# Mutating a minibinder against Nitrososphaerota GrpE

The starting design was an 85-residue minibinder that laid helices 1 and 4 against a helical, largely hydrophobic face of GrpE from Nitrososphaerota.

Target: MSSQNDSDEVPVNIITKDAPAEPVPCDADSDDMEEPVSQTEPKDDVSEQLVAANKRALDYEEKLKHAMADFQNLERKTRSDIENGVNAKVDGFMLDFLSIYDDFVLARQAFYEGKVNTDGLDSILRNMDSLFKKHHISQIDALGKPFDPNFHEAISIVSDPEIEENIITKEIRKGYISHERVIRPTLVEISKKG

Starting binder: MSSPFRKLPLRLFKRLFDLLFGDDSDEVFDIFEEAFEKKDHDALEKLREFFEDEPADNDDDDDDDNDIKELVYQIMAQLAFILAS

Backbone model:
Amino acid sequence: MSSQNDSDEVPVNIITKDAPAEPVPCDADSDDMEEPVSQTEPKDDVSEQLVAANKRALDYEEKLKHAMADFQNLERKTRSDIENGVNAKVDGFMLDFLSIYDDFVLARQAFYEGKVNTDGLDSILRNMDSLFKKHHISQIDALGKPFDPNFHEAISIVSDPEIEENIITKEIRKGYISHERVIRPTLVEISKKG
Amino acid sequence: MSSPFRKLPLRLFKRLFDLLFGDDSDEVFDIFEEAFEKKDHDALEKLREFFEDEPADNDDDDDDDNDIKELVYQIMAQLAFILAS
């Protein structure tokens, strides 16, 4: 009990060198005898109880650190699992919606080529485009860029000796990305030298 | 207006309603089709009342779902207006 509970911690604390001043060091503290206060109780019993209590405190501290680490790991894993499940469901819905969007685009083009008024379809498509913008869903622009399988899917190849190999020459179907997650890749035609 | 392309937009709307409304899609589409083909103002008003009974609050948890339903409502109203003229 070395005085750590000495609330008399002096402002001059701590002259950390033990001058013998006290009178006592023996303070008891020498062969552990002088100290401050000599106890009449069995010294070995008190010392064993103190050692055991300190050991239990250290053990509880370690158990607490492990429990806190386990909780943090579980929280991180749980958050990741929730995000993955939500993203997968949103991706499925968005793929179905984009398929319908593509067909509205085709219908608009067919109306235009048949000289049918397209005002209603144009309005529908503008509202769908605004929804994409509101939710940070943007097109993957691919034309003229090097092919990247993370963002593009090649379904056609053209031989053109004047174009570098693996350059995207045509976009066949627009792909979409939400923030940094690709919802669907852009379908492209790429160049090959032959 | 008997363009062969007129029926295609209705089928696209049915697919959209299936995606948005699931089990209720047939009921909503029947009301939409009646209002659209017959230019029936009572059916159009009934359709608007149906959409106004959807949760209108912008709860963040349902924000995407509410936005899509509002988009479909706006699309149907605009299309009905254009085709009625």

On helix 1, binder P9, L12, F13, L16 and L19 covered target F93, F97, I100, F104, F111 and I124, while binder R15 formed a salt bridge with target D103. On helix 4, binder I68, L71 and I75 lay against a patch including target I124, M128 and L131.

All structures and binding outcomes here were computed, not measured. Each variant was compared with the parent sequence, the best design up to that point.

## L12F and R15G

For this binder, L12F with R15G was predicted to hinder binding severely. No reliable pose emerged. Binder L12 had packed against target D103 and F104, and R15 had touched I100 and bonded to S99 and D103. Glycine offers no side chain for those contacts and can destabilize a helix.

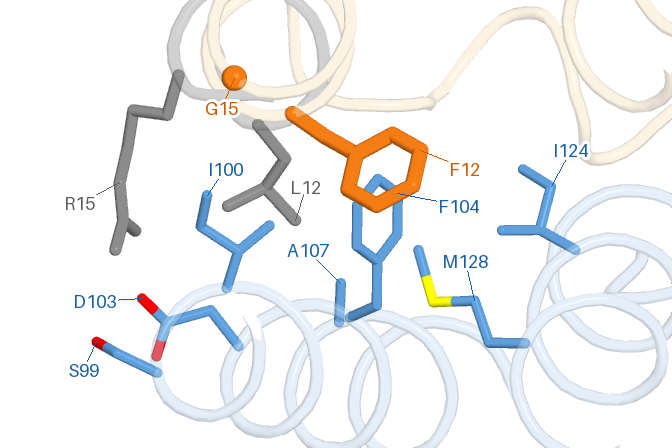
L12F and R15G on the parent pose near target S99, D103 and F104, with old side chains gray, new ones orange and target residues blue. Each close-up shows one of several predicted models, with close polar atoms joined by dashes; the text goes by what most predictions agree on, which may be fewer bonds.

## P9W and L12Y

On this prediction, P9W with L12Y would make binding much weaker. The binder could not be placed with confidence. Two large aromatics may have crowded the space where its P9 met target F111 and its L12 met F104.

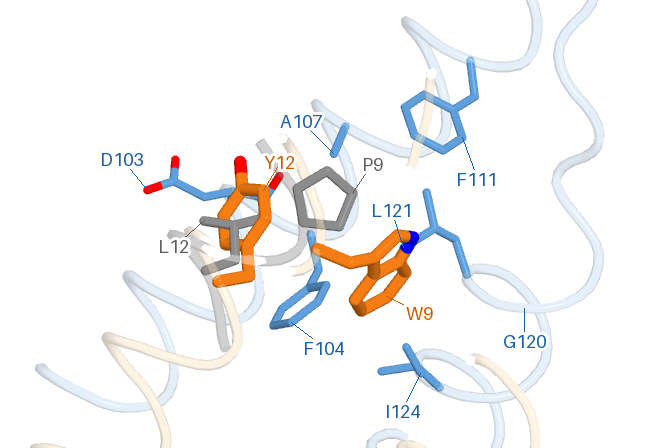
P9W and L12Y on the parent pose, near target F104 and F111.

## L16V and L19Y

L16V with L19Y made the modelled binder bind far worse. Its position became uncertain. Binder L16 had touched target F97, and L19 had spanned F93, D96, F97 and I100. Valine has less reach and tyrosine more bulk, so either could have spoiled the fit.

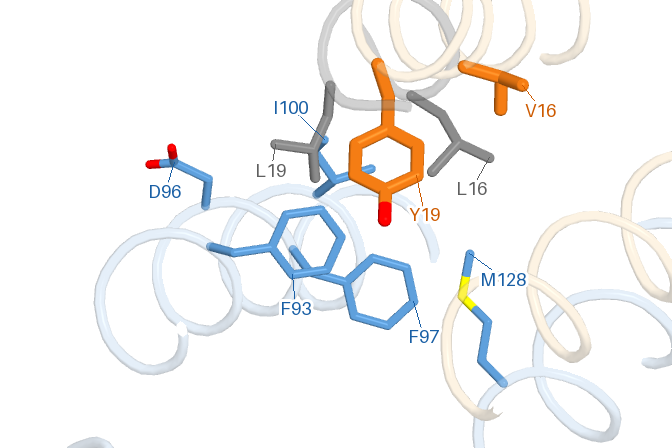
L16V and L19Y on the parent pose, near target F93, F97 and I100.

## R15T and L71F

The model indicated greatly impaired binding for R15T with L71F. It found no dependable arrangement. Threonine was probably too short for binder R15's bond to target D103, while a rigid ring replaced the leucine against target N127, M128 and L131.

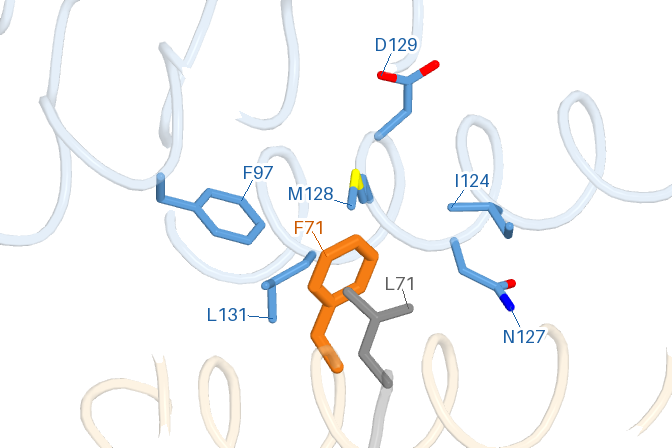
L71F on the parent pose, near target N127, M128 and L131.

## F5Y, R15I and L16Q

With F5Y, R15I and L16Q, predicted binding was far looser than the parent's. The pose was unresolved. Binder F5 had made no steady contact, but isoleucine could not keep R15's polar bonds, and glutamine brought an amide to the site beside hydrophobic target F97.

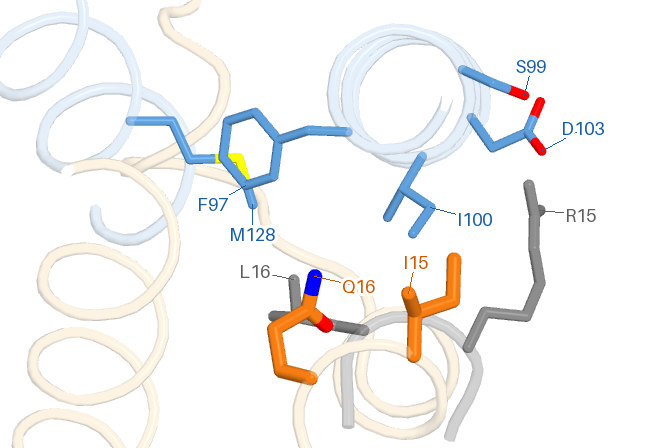
R15I and L16Q on the parent pose, near target F97 and D103.

## L12F and R15Y

For this binder, L12F with R15Y was expected to hinder binding greatly. No convincing complex formed. Neighboring rings may have been too bulky beside target D103 and F104, and the charge pairing with D103 was removed.

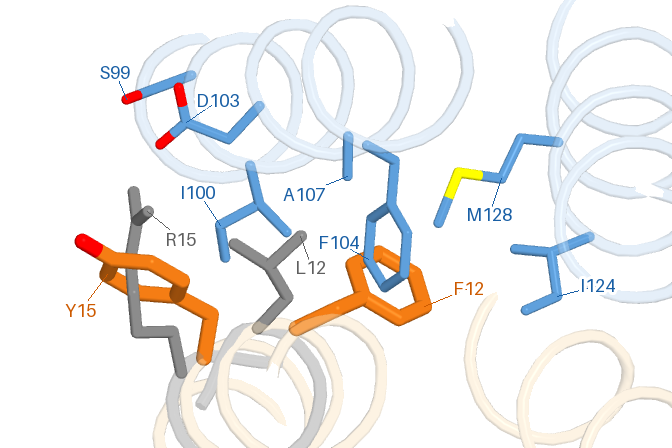
L12F and R15Y on the parent pose, near target I100, D103 and F104.

## L12E and R15K

On this prediction, L12E with R15K would weaken binding sharply. The docking was unreliable. Lysine preserved the positive charge at binder position 15, but glutamate at 12 plausibly suited neither acidic target D103 nor nonpolar F104.

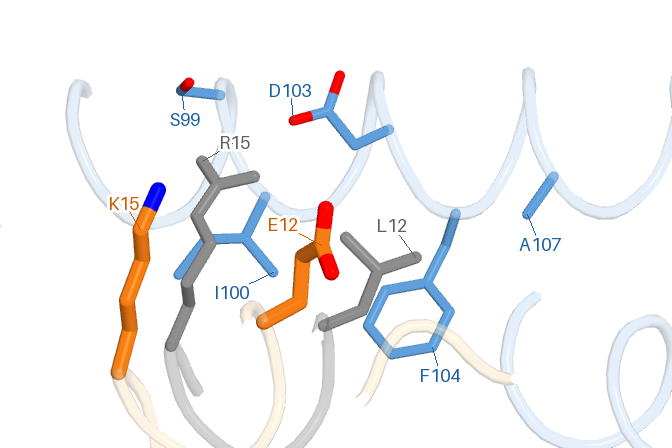
L12E and R15K on the parent pose, near target D103 and F104.

## F5M, L16F and D67K

F5M, L16F and D67K together made the binder bind far worse in the model. No pose was trustworthy. Binder D67 had paired with target K134 and H135, so lysine may have turned attraction into repulsion. L16F also added bulk beside target F97.

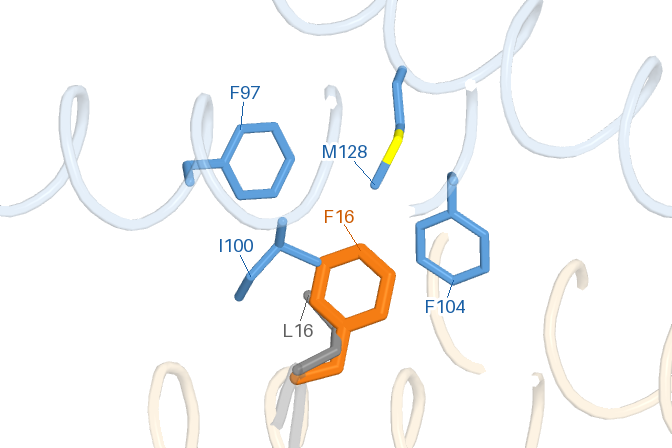
L16F near target F97, I100 and F104.

## L12R, D64S and Q78I

Computed binding was heavily impaired by L12R, D64S and Q78I. The binder had no settled placement. Arginine put charge beside target F104, while the other mutations replaced the binder's hydrogen-bond partners for target H135 (D64) and S123 (Q78).

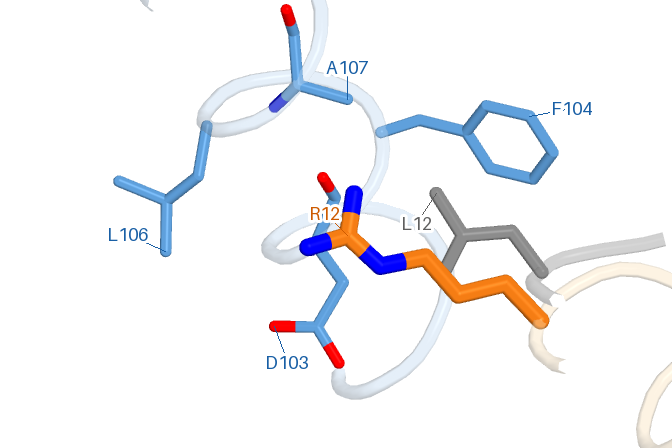
L12R on the parent pose, near target D103, F104 and A107.

## L71F and I75K

L71F with I75K gave a binder predicted to be looser than the parent. Its pose was doubtful. Binder I75 had packed on target I124 and N127, where burying a charge could be costly, although the ring at 71 may also have contributed.

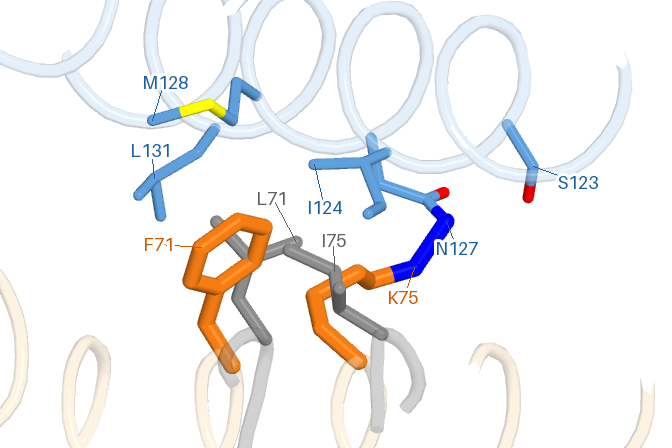
L71F and I75K near target I124, N127 and L131.

## M1L, L12F and D67N

For this binder, M1L, L12F and D67N were predicted to hinder binding strongly. No credible pose resulted. Binder M1 had lacked steady contacts, and asparagine could not retain D67's salt bridge to target K134. L12F had appeared in earlier losses, but never alone.

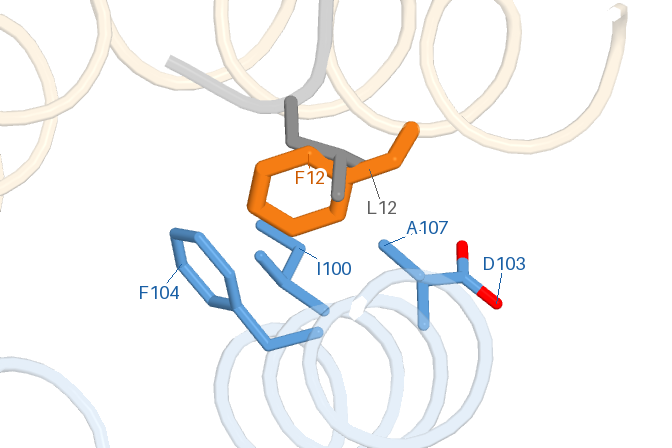
L12F near target D103, F104 and A107.

## L79G and L83I

On this prediction, L79G with L83I would make binding stronger. Binder L79 had only grazed target G120, and G79 likewise just brushed G120 and I124. L83 had made no steady contact, whereas I83 packed on G120 and L121. Removing bulk may have let helix 4 settle closer.

Binder F5 also gained target V116, L16 gained I100 and V72 gained F97, although the polar bonds from D64 and D67 disappeared. Both mutations entered the parent sequence.

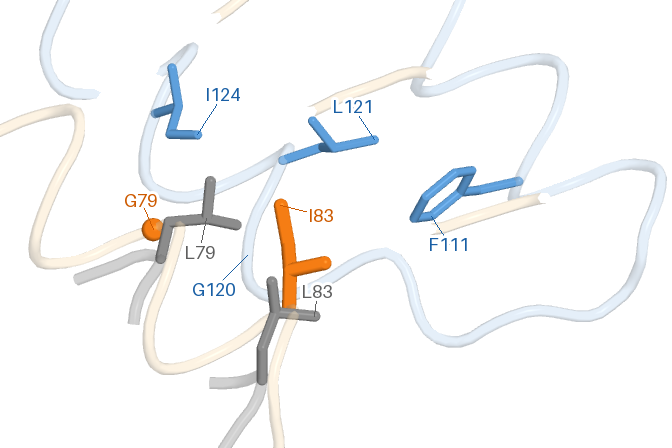
L79G and L83I near target G120, L121 and I124, with the old binder laid onto the new pose.

## S25G and I68L

S25G with I68L made the modelled binder bind worse. Binder position 68 kept target F93 and traded H135 for F97 and L131, while the L16–I100, V72–F97 and I83–G120 binder–target contacts were lost. Position 25 had no steady target contact either way, but glycine may have loosened helix 2.

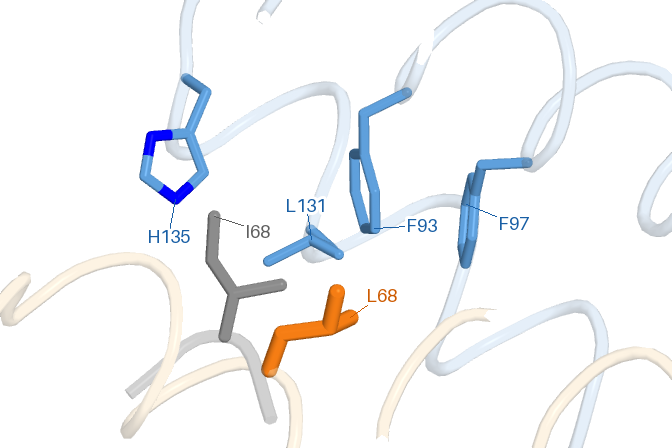
I68L near target F93, F97, L131 and H135.

## R15Q, I68L and L71E

The model indicated greatly improved binding for R15Q, I68L and L71E. Binder L71 had packed only on target L131 in the parent. E71 kept that contact and added a salt bridge to K134 and a hydrogen bond to H135. Glutamate plausibly suited this boundary, with its methylenes against leucine and its charge toward the polar rim.

Binder L68 added target M94 and L131 to F93 and H135. Q15 gave up the S99 bond and the salt bridge, but kept I100 and hydrogen-bonded to D103. No mutation was isolated, and all three were carried forward.

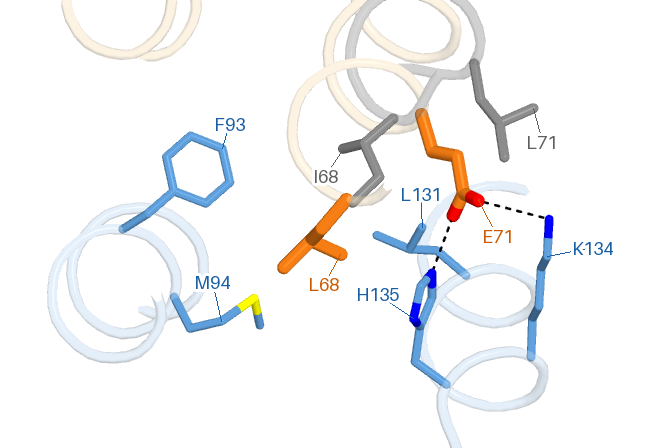
I68L and L71E near target F93, M94, L131, K134 and H135.

## E71N and I75D

With E71N and I75D, predicted binding was far looser than the parent's. The complex lost its well-defined pose. Asparagine lacked binder E71's charge and reach toward target K134, and aspartate probably fared poorly where I75 had covered N127, M128 and L131.

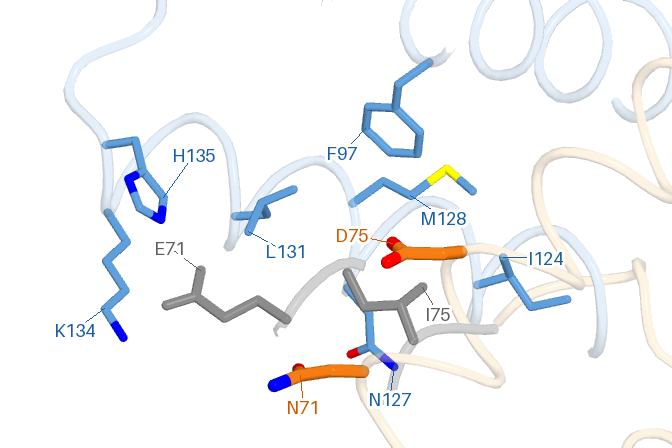
E71N and I75D on the parent pose, near target M128, L131 and K134.

## F13L and L68I

For this binder, F13L with L68I was predicted to hinder binding. Binder F13 had packed on target F104 and I124, but the smaller leucine only skimmed F104. I68 lost target L131. Thinner packing at either site could explain the decline.

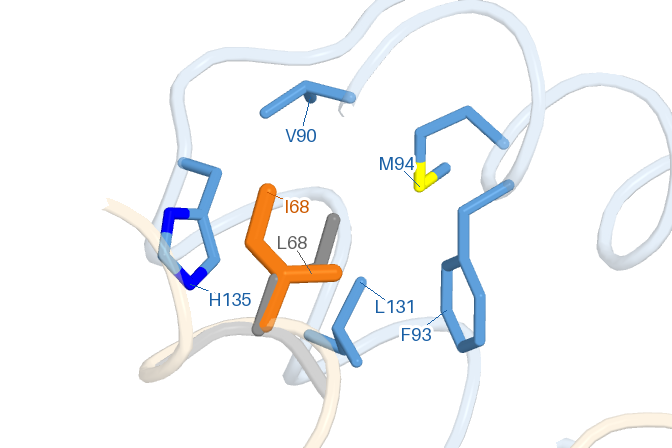
L68I near target F93, M94, L131 and H135.

## E71G and I75M

On this prediction, E71G with I75M would make binding much weaker. Binder G71 lost target K134 and H135 and scarcely reached L131. M75 kept N127 and M128 but exchanged L131 for I124. With methionine still packing, the missing glutamate seemed the likelier cause.

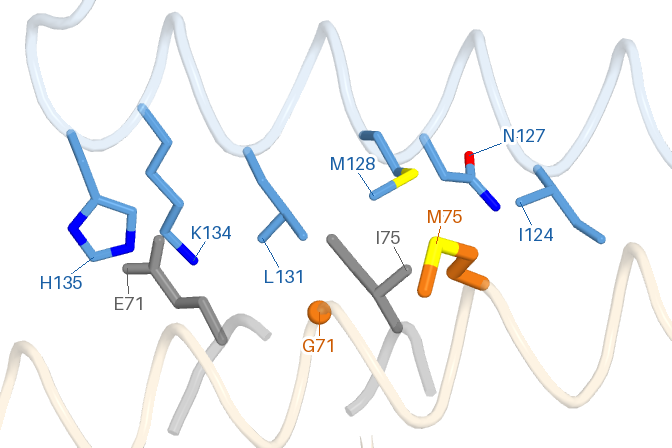
E71G and I75M near target I124, L131, K134 and H135.

## F5Y and L16Q

F5Y with L16Q made the binder bind far worse in the model. No stable placement was found. In this parent, binder F5 packed on target A110, F111, G114 and V116, and L16 on F97, I100 and F104. Both mutations added polar groups to largely nonpolar sites, probably at a cost.

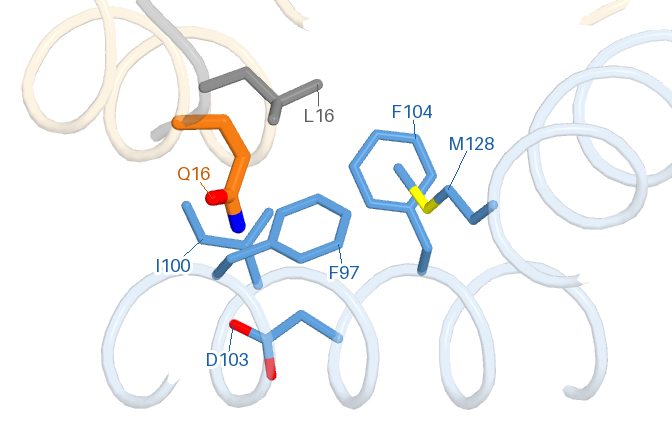
L16Q on the parent pose, near target F97, I100 and F104.

## The resulting design

The best design carried R15Q, I68L, L71E, L79G and L83I. It had a confidently modelled interface and was predicted to bind far better than the start.

Final binder: MSSPFRKLPLRLFKQLFDLLFGDDSDEVFDIFEEAFEKKDHDALEKLREFFEDEPADNDDDDDDDNDLKEEVYQIMAQGAFIIAS

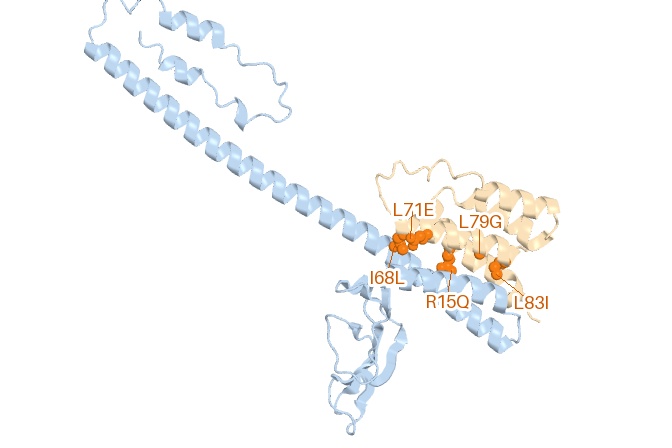
The final complex, with the target pale blue, the binder pale orange and side chains changed from the start as orange spheres.

## What the predictions favor

The predictions favored a continuous nonpolar face on binder helix 1: F5, L8 and P9 around target F111, L12 and F13 against F104, and L16, L19 and L20 over the F93, F97 and I100 patch. At its edge, neutral Q15 sufficed to hydrogen-bond with target D103.

On binder helix 4, they favored aliphatic L68, V72 and I75 over target F93, F97, M128 and L131, with the long, acidic E71 reaching K134 and H135. Small G79 paired with branched I83 suited the region around target G120.

Changes to avoid were aromatics or charges at binder position 12, departures from leucine at 16, charge at 75, and shortening E71 to a neutral residue. Because every variant combined mutations, these preferences remain inferences at each position.